The target was Exodeoxyribonuclease III.

Target sequence: MKFVSFNINGLRARPHQLAAIVEKHQPDVIGLQETKVHDDMFPLEEVARLGYNVFYHGQKGHYGVALLTKETPIAVRRGFPDDGEEAQRRIIMAEIPVALRQRHSD

Starting nanobody (VHH), numbered sequentially rather than by an antibody scheme: QVQLVESGGGLVQAGDSLRLSCAASGRTSGTDSMGWFRQAPGKERERVASILQYTGITDYADSVKGRFTISRDNAKRTLYLQMNTLKPEDTAVYYCAALDYTGRYYWGQGTQVTVSS

A model of the two together, with the target as the first chain:
């Protein structure tokens, strides 16, 4: 399973960089930081066409996270349990089932 | 916000086919994916199949690959699970599920599928 963590620093300004990561590395999970886009303005069509499950928790101008997963999670949570509406939007968690995989022979 | 109603379950013999339907109503905007889960007596609920809302890319549990097909009809707001070559181990309550972009799951009430040998 391949994980990518990427501080995109403005998702709407840099969608090409996200697409390039997907094309080059085909990761199983992508964590985005500093998306800097409120949920109402998230560029869903552009991101979702990359073929991932998409989850986001963002605000305008500061912070914001997104999580892209190839496999559909069994559970997803945004923020901390006691966050209020004005809390900074900085965390997304997902539970993904892990199957046994065949080892490569050397 | 979204309501899901399953239908099409029943009692069949091993080797038979069944088609489950899931009618979606209410707000469906913001849905990331839909899918089918099942839970047999004494076992944990397991994912059977999923389909991404935007691209239509599907995924299946290994135990059902080649036998089950998930599909949807967007005009009817209906999700389907075609179950072919049914086995007794497929006996379970089958649940329709929707997952939104905030990570919240919505569940139907479930429909029983029983496969006798």
């Amino acid at each position: 399973m391949k994980f990518v963590s990427f501080n995109i620093n403005g998702l709407r300004a840099r969608p090409h960089q996200l697409a390039a990561i997907v094309e080059k590395h085909q990761p199983d999970v992508i964590g985005l930081q500093e998306t800097k886009v409120h949920d109402d303005m998230f560029p869903l069509e552009e991101v979702a066409r990359l073929g991932y499950n998409v989850f986001y928790h963002g605000q305008k101008g500061h912070y914001g996270v997104a999580l892209l997963t190839k496999e559909t999670p069994i559970a997803v949570r945004r923020g901390f349990p006691d966050d209020g509406e004005e809390a900074q939007r900085r965390i997304i968690m997902a539970e993904i089932p892990v199957a046994l995989r065949q080892r490569h022979s050397d | 916000q979204v309501q899901l109603v399953e239908s099409g379950g029943g009692l069949v013999q091993a080797g038979d086919s069944l088609r489950l339907s899931c009618a979606a109503s209410g707000r469906t905007s913001g849905t990331d994916s839909m899918g089918w889960f099942r839970q047999a007596p004494g076992k944990e609920r397991e994912r059977v199949a999923s389909i991404l809302q935007y691209t239509g890319i599907t995924d299946y549990a290994d135990s059902v690959k080649g036998r089950f097909t998930i599909s949807r009809d967007n005009a009817k707001r209906t999700l389907y699970l075609q179950m072919n070559t049914l086995k007794p181990e497929d006996t379970a309550v089958y649940y329709c599920a929707a997952l939104d972009y905030t990570g919240r799951y919505y569940w139907g009430q479930g429909t029983q599928v029983t496969v006798s040998s």

All structures and binding changes here were computed rather than measured, reflecting how a model judged each variant's interface.

Round 1 tried L52S/L99W/Y101M/T102Q on the starting design. In the binder's CDR2, L52 lay against target G51, Y52 and N53. In CDR3, L99 covered target F55, T102 met target R78, and Y101 contacted target L44, V54 and Y56, pairing backbones with Y56. Predicted affinity fell sharply, and the binder could no longer be placed reliably. Disturbing so much packing was probably too costly, though no single mutation could be blamed.

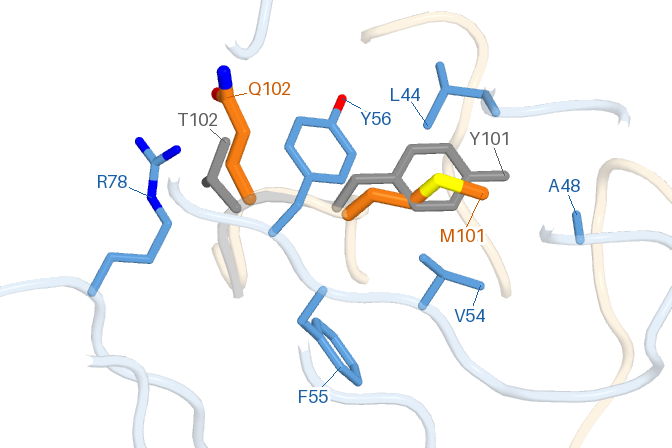
Y101M and T102Q near target L44, V54, Y56 and R78, with old side chains gray, new ones orange and target residues blue. The close-ups each come from a single predicted structure, whose polar contacts are dashed; some don't hold up in repeat predictions, and the text doesn't count them.

Round 2 made Y54K in CDR2, replacing a tyrosine that hydrogen-bonded to target E45 and lay along the helix at E45, A48 and R49. The variant scored far below the starting design, still the incumbent, and its pose was uncertain. Lysine might have paired with E45, but it probably covered the helix poorly and brought a positive charge near R49.

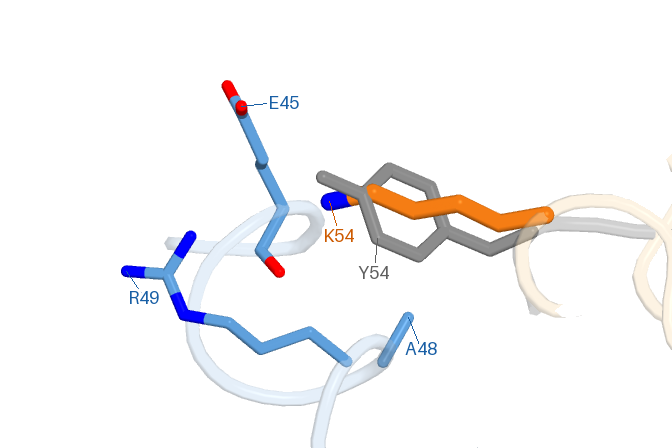
Y54K laid onto the earlier design's pose, beside target E45, A48 and R49.

Round 3 combined D32F/T55A/Y101R/Y105K. Binder D32, in CDR1, touched target N53 and F55 and hydrogen-bonded to the V54 backbone. Binder T55 met target R49, Y101 sat against target Y56 and its surroundings, and Y105 touched target I74 and bonded to the P73 backbone. The calculation strongly disfavored the set and gave no dependable binding geometry. Losing two aromatic contacts while crowding the target strand with phenylalanine was one possible cause.

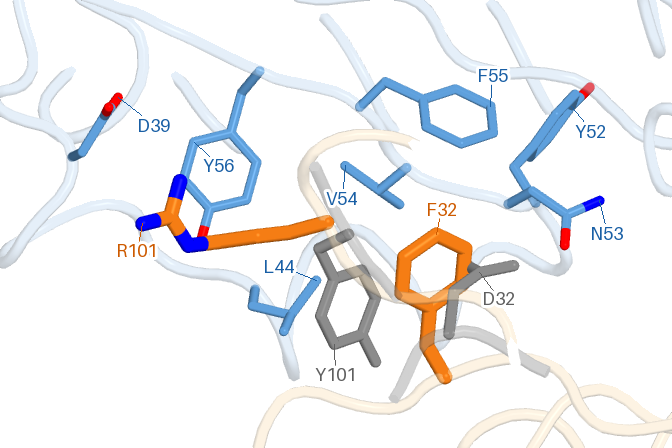
Y101R and D32F with target D39, L44 and the stretch from Y52 to Y56.

Round 4 introduced D32T/L52R/Q53L/R104V. Binder D32 and L52 together covered target G51 through F55, whereas Q53 and R104 had no persistent partner. This variant landed far below the incumbent. R52 bonded to the backbones of target G51 and K70, and T32 moved against target L44, but the bond to target V54 disappeared and binder Y101 came away from L44 and V54. The new hydrogen bonds apparently could not repay the disrupted fit.

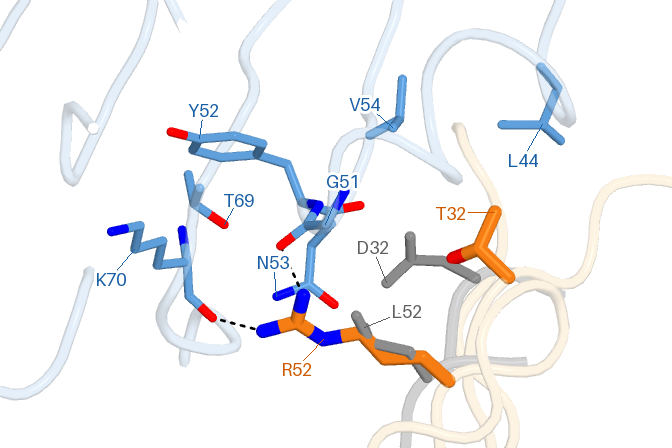
L52R and D32T among target L44, G51, Y52, V54 and K70.

Round 5 changed CDR1 with G30R/S33N. Binder G30 had no lasting contact, and S33 only grazed target N53 and T72. Predicted affinity rose, making this the incumbent. R30 hydrogen-bonded to target Y56 and the backbones of D40 and F42, while N33 bonded to both N53 and T72. The pose shifted, bringing binder Y54 onto target L44 and Y101 onto target D39, at the expense of the hydrogen bonds from binder D32 and S50. The longer side chains probably helped by reaching new polar partners, though their contributions were not separated.

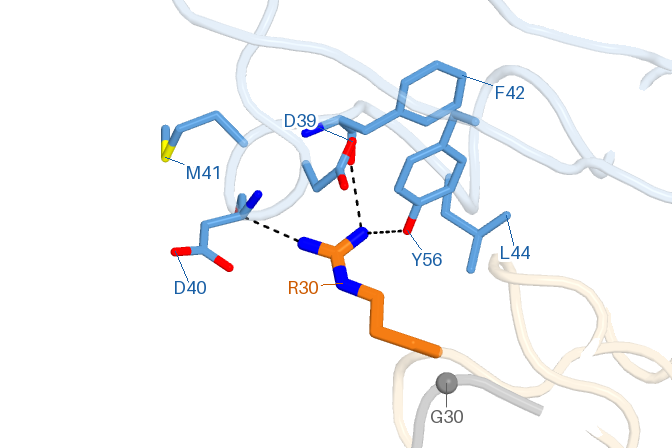
G30R with target D39, D40, F42, L44 and Y56.

Round 6 tested R30G/L99R, removing the arginine that bonded to target D40, F42 and Y56 and replacing the leucine on target F55. The pair was heavily disfavored by the calculation, and no trustworthy pose emerged. Beyond giving up the R30 bonds, it presumably put a charge where a nonpolar side chain had fitted.

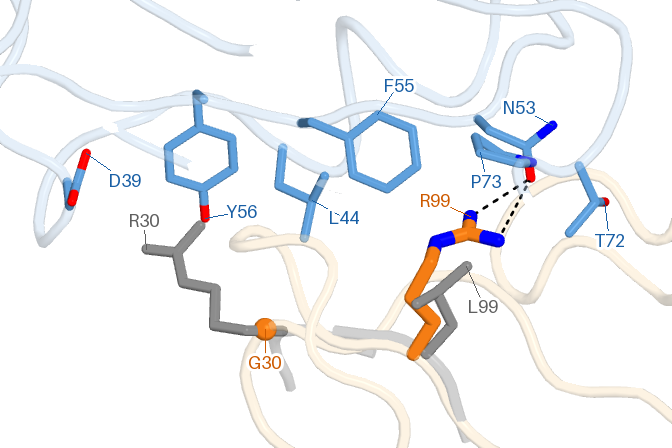
L99R and R30G with target D39, L44, F55, Y56 and T72.

Round 7 brought D32T/Y54W/T55A/D100V. Binder D32 now only brushed target A48 and Y52, and D100 skimmed target F55. Binder Y54 lay on target L44, E45 and A48, its backbone bonding to R49, which T55 also touched. The variant scored above the incumbent and replaced it. T32 bonded to the target V54 backbone and leaned on F55, W54 covered E45 and A48, and A55 kept the R49 contact. V100 stayed peripheral, while binder L52 gained contact with target G51 and N53. Better seating along the strand was a plausible explanation, but D32T had also appeared in round 4, so any benefit from it seemed to depend on context.

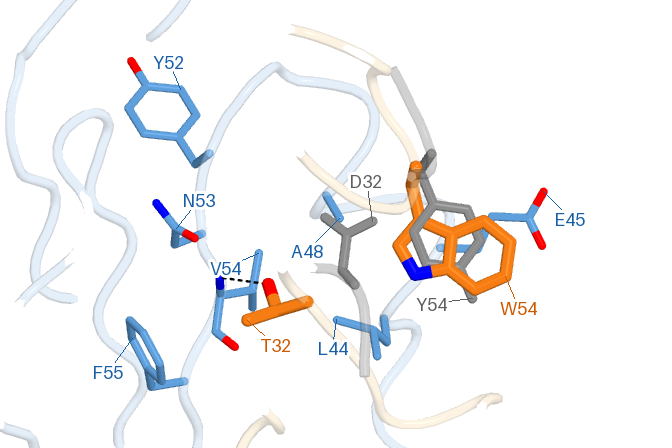
Y54W and D32T beside target E45, A48, N53, V54 and F55.

Round 8 applied N33A/S50G/I57Y/D59S. Binder N33 bridged target N53 and T72, S50 and I57 lightly touched target T72 and G51 respectively, and D59 sat near the like-charged target E71. Predicted affinity dropped. Y57 settled against G51 and the charge opposition vanished, but A33 made neither hydrogen bond, and G50 lost touch with the target. Those losses probably outweighed the gains.

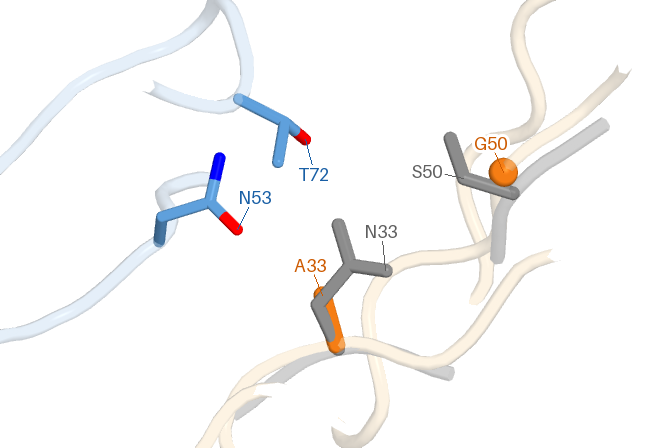
N33A and S50G opposite target N53 and T72.

Round 9 restored starting residues through N33S/W54Y/A55T/V100D. This altered the bridge between target N53 and T72, the packing at target E45, A48 and R49, and a glancing contact with F55. The calculation favored the incumbent. S33 kept only the N53 bond, although binder S50 picked up T72, and Y54 and T55 still lay on the helix. With several contacts gained, the structure offered no clear explanation.

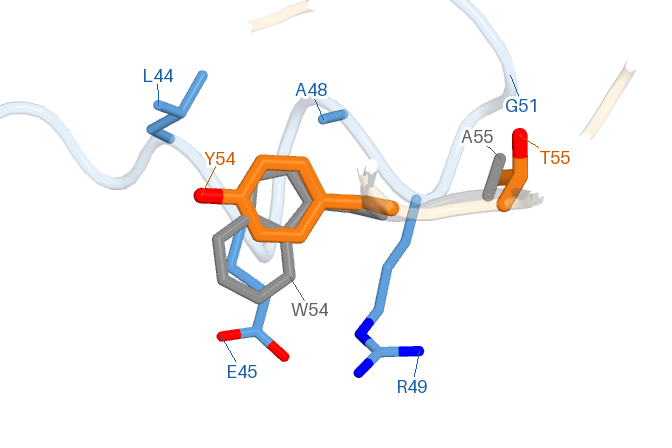
W54Y and A55T along target L44, E45, A48, R49 and G51.

In round 10, N33S/W54I replaced the asparagine bonded to target N53 and T72 and the tryptophan on target E45 and A48. Predicted affinity was essentially unchanged, and the incumbent stayed. S33 bonded to N53, and I54 contacted E45, A48 and R49. This suggested that a branched hydrophobic side chain could stand in for the ring, and that the T72 bond was dispensable in this setting.

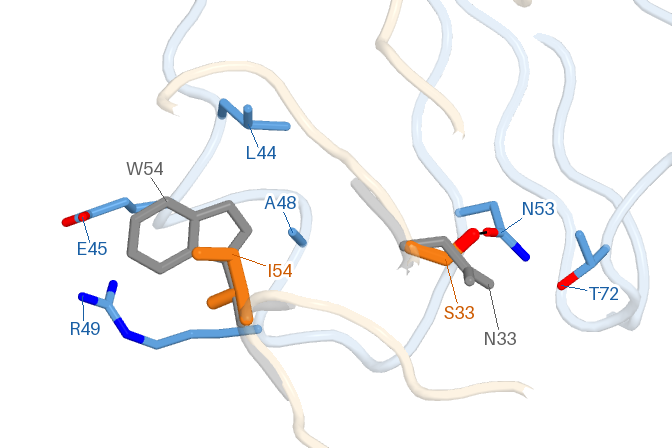
W54I and N33S with target E45, A48, R49, N53 and T72.

Round 11 made the single mutation Q53W, at a CDR2 position with no regular target contact. It was favored by the calculation and carried forward. W53 found no steady partner either, although binder D59 was no longer close to target E71. The tryptophan may have influenced how the loop sat, but direct contacts did not account for the gain.

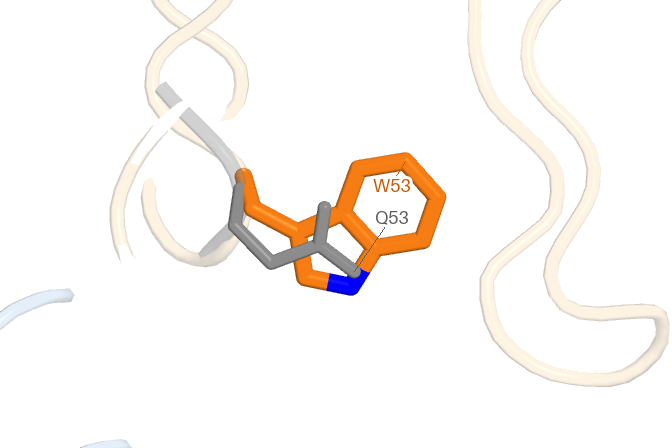
Q53W, with no target residue near enough to be drawn.

Round 12 tried T31M in CDR1, where threonine just reached target L44. The variant scored about level with the incumbent and was not kept. Methionine made the same marginal contact, and binder R30 gained a bond to target Y56. Position 31 seemed too peripheral for extra length to matter.

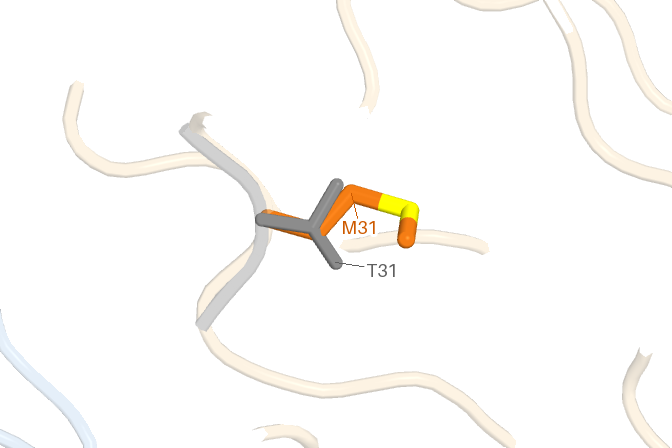
T31M, with no target residue within drawing range.

Round 13 turned to Y105M in CDR3, whose tyrosine by then only skirted target T72 and P73. Predicted affinity held steady, leaving the incumbent in place. M105 had no consistent contact, and binder R30 exchanged its salt bridge to target D40 for hydrogen bonds to the D40 backbone and Y56. The ring at 105 apparently contributed little in this pose.

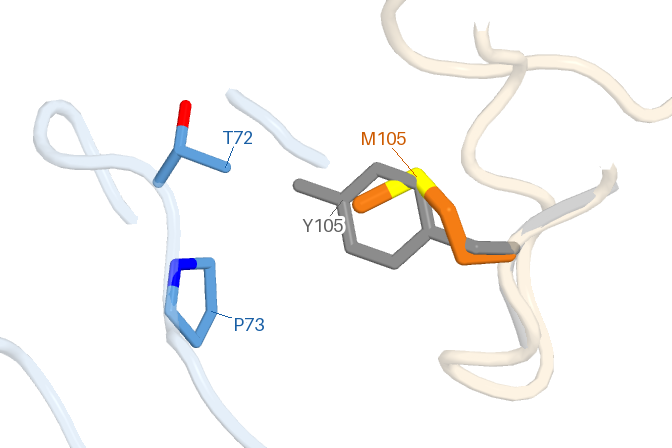
Y105M next to target T72 and P73.

Round 14 combined T32V/N33S/W54Y/V100D. Binder T32 bonded to the target V54 backbone and touched F55, N33 linked target N53 and T72, W54 lay on the helix, and V100 grazed F55. The variant scored below the incumbent. V32 rested on N53 without the backbone bond, S33 lost T72, and Y54 covered target L44, E45 and A48. Valine resembles threonine in shape but lacks its hydroxyl, a plausible cost, though the other mutations had all been in the disfavored set of round 9.

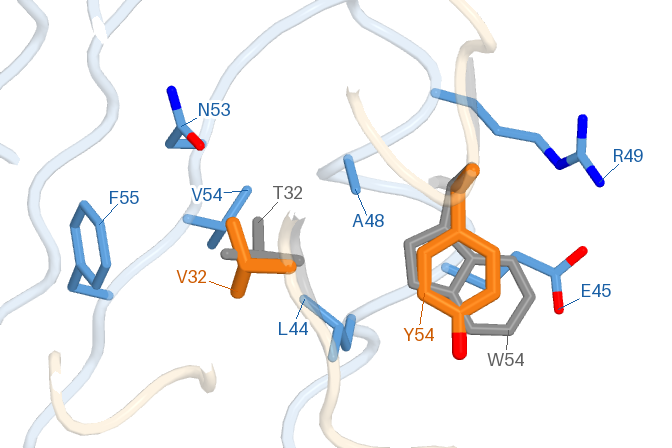
W54Y and T32V with target L44, E45, A48, N53, V54 and F55.

Round 15 tested R30Y/Y101R. Binder R30 formed a salt bridge with target D40, and Y101 lay against target D39 and Y56. Predicted affinity fell. Y30 hydrogen-bonded to D40, while R101 kept both packing partners, formed a salt bridge with D39 and bonded to the Y56 backbone. However, R101 also approached target R78, and that repulsion, the loss of the R30 charge, or both may have outweighed the new bonds.

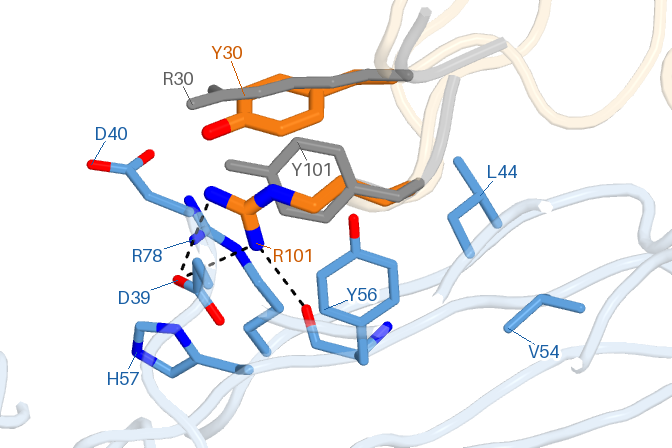
Y101R and R30Y among target D39, D40, Y56 and R78.

Round 16 made R30G/N33S/W54Y/A55V, changing the binder's partners for target D40, for N53 and T72, for E45 and A48, and for R49, respectively. The calculation disfavored it. Y54 and V55 maintained contact with the helix, but S33 bonded only to N53, and G30 merely brushed target L44. The missing salt bridge was a likely cost, although N33S/W54Y had accompanied the declines in rounds 9 and 14 too.

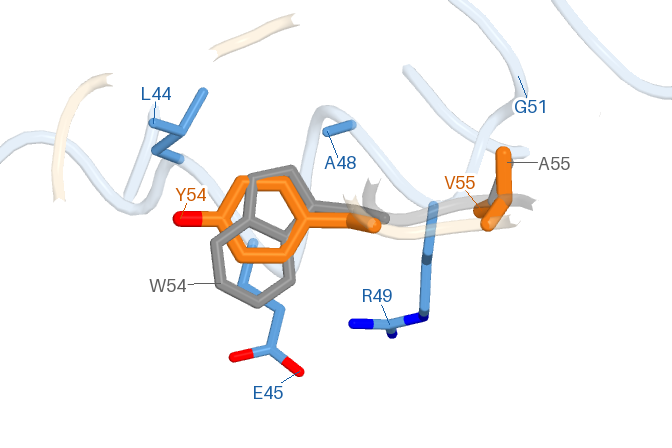
W54Y and A55V against target L44, E45, A48, R49 and G51.

The best design overall was the incumbent from round 11, carrying G30R/D32T/S33N/Q53W/Y54W/T55A/D100V. Its predicted affinity stood far above that of the start, and its interface was modelled with confidence.

Final sequence: QVQLVESGGGLVQAGDSLRLSCAASGRTSRTTNMGWFRQAPGKERERVASILWWAGITDYADSVKGRFTISRDNAKRTLYLQMNTLKPEDTAVYYCAALVYTGRYYWGQGTQVTVSS

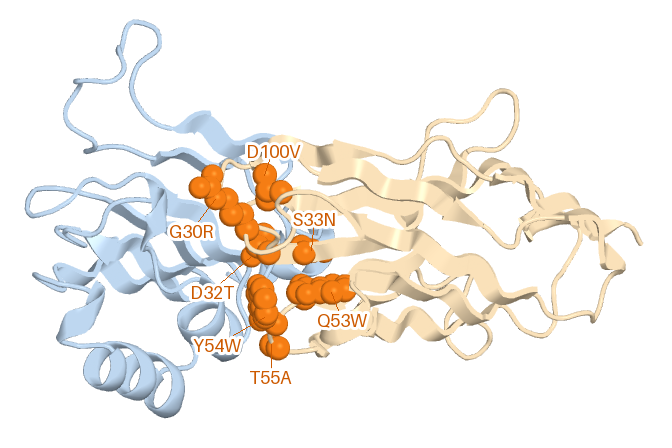
The final complex, with the target pale blue, the binder pale orange and side chains that differ from the start as orange spheres.

Taken together, the predictions favored a binder that met the target strand from N53 to Y56 with both hydrogen bonds and nonpolar packing. In CDR1, that meant arginine at 30 reaching target D40, a small hydroxyl-bearing residue at 32 for the V54 backbone, and a polar residue at 33 for N53. Asparagine there also reached T72, though serine was tolerated alongside I54. In CDR2, they favored leucine at 52 against target G51 to N53, and tryptophan or isoleucine at 54 on the helix at E45 and A48, with alanine at 55 sufficient for R49. Tryptophan at 53 helped without an evident contact. In CDR3, the favored designs retained L99 on target F55, Y101 on D39 and Y56, and T102 on R78, while positions 31 and 105 each tolerated methionine.

The predictions argued against lysine at binder position 54, and against combinations that put arginine at 52, 99 or 101, removed it from 30, or stripped the polar groups from 33 and 50. Most of these preferences came from mutations made together, so they applied more firmly to the combinations than to any one residue.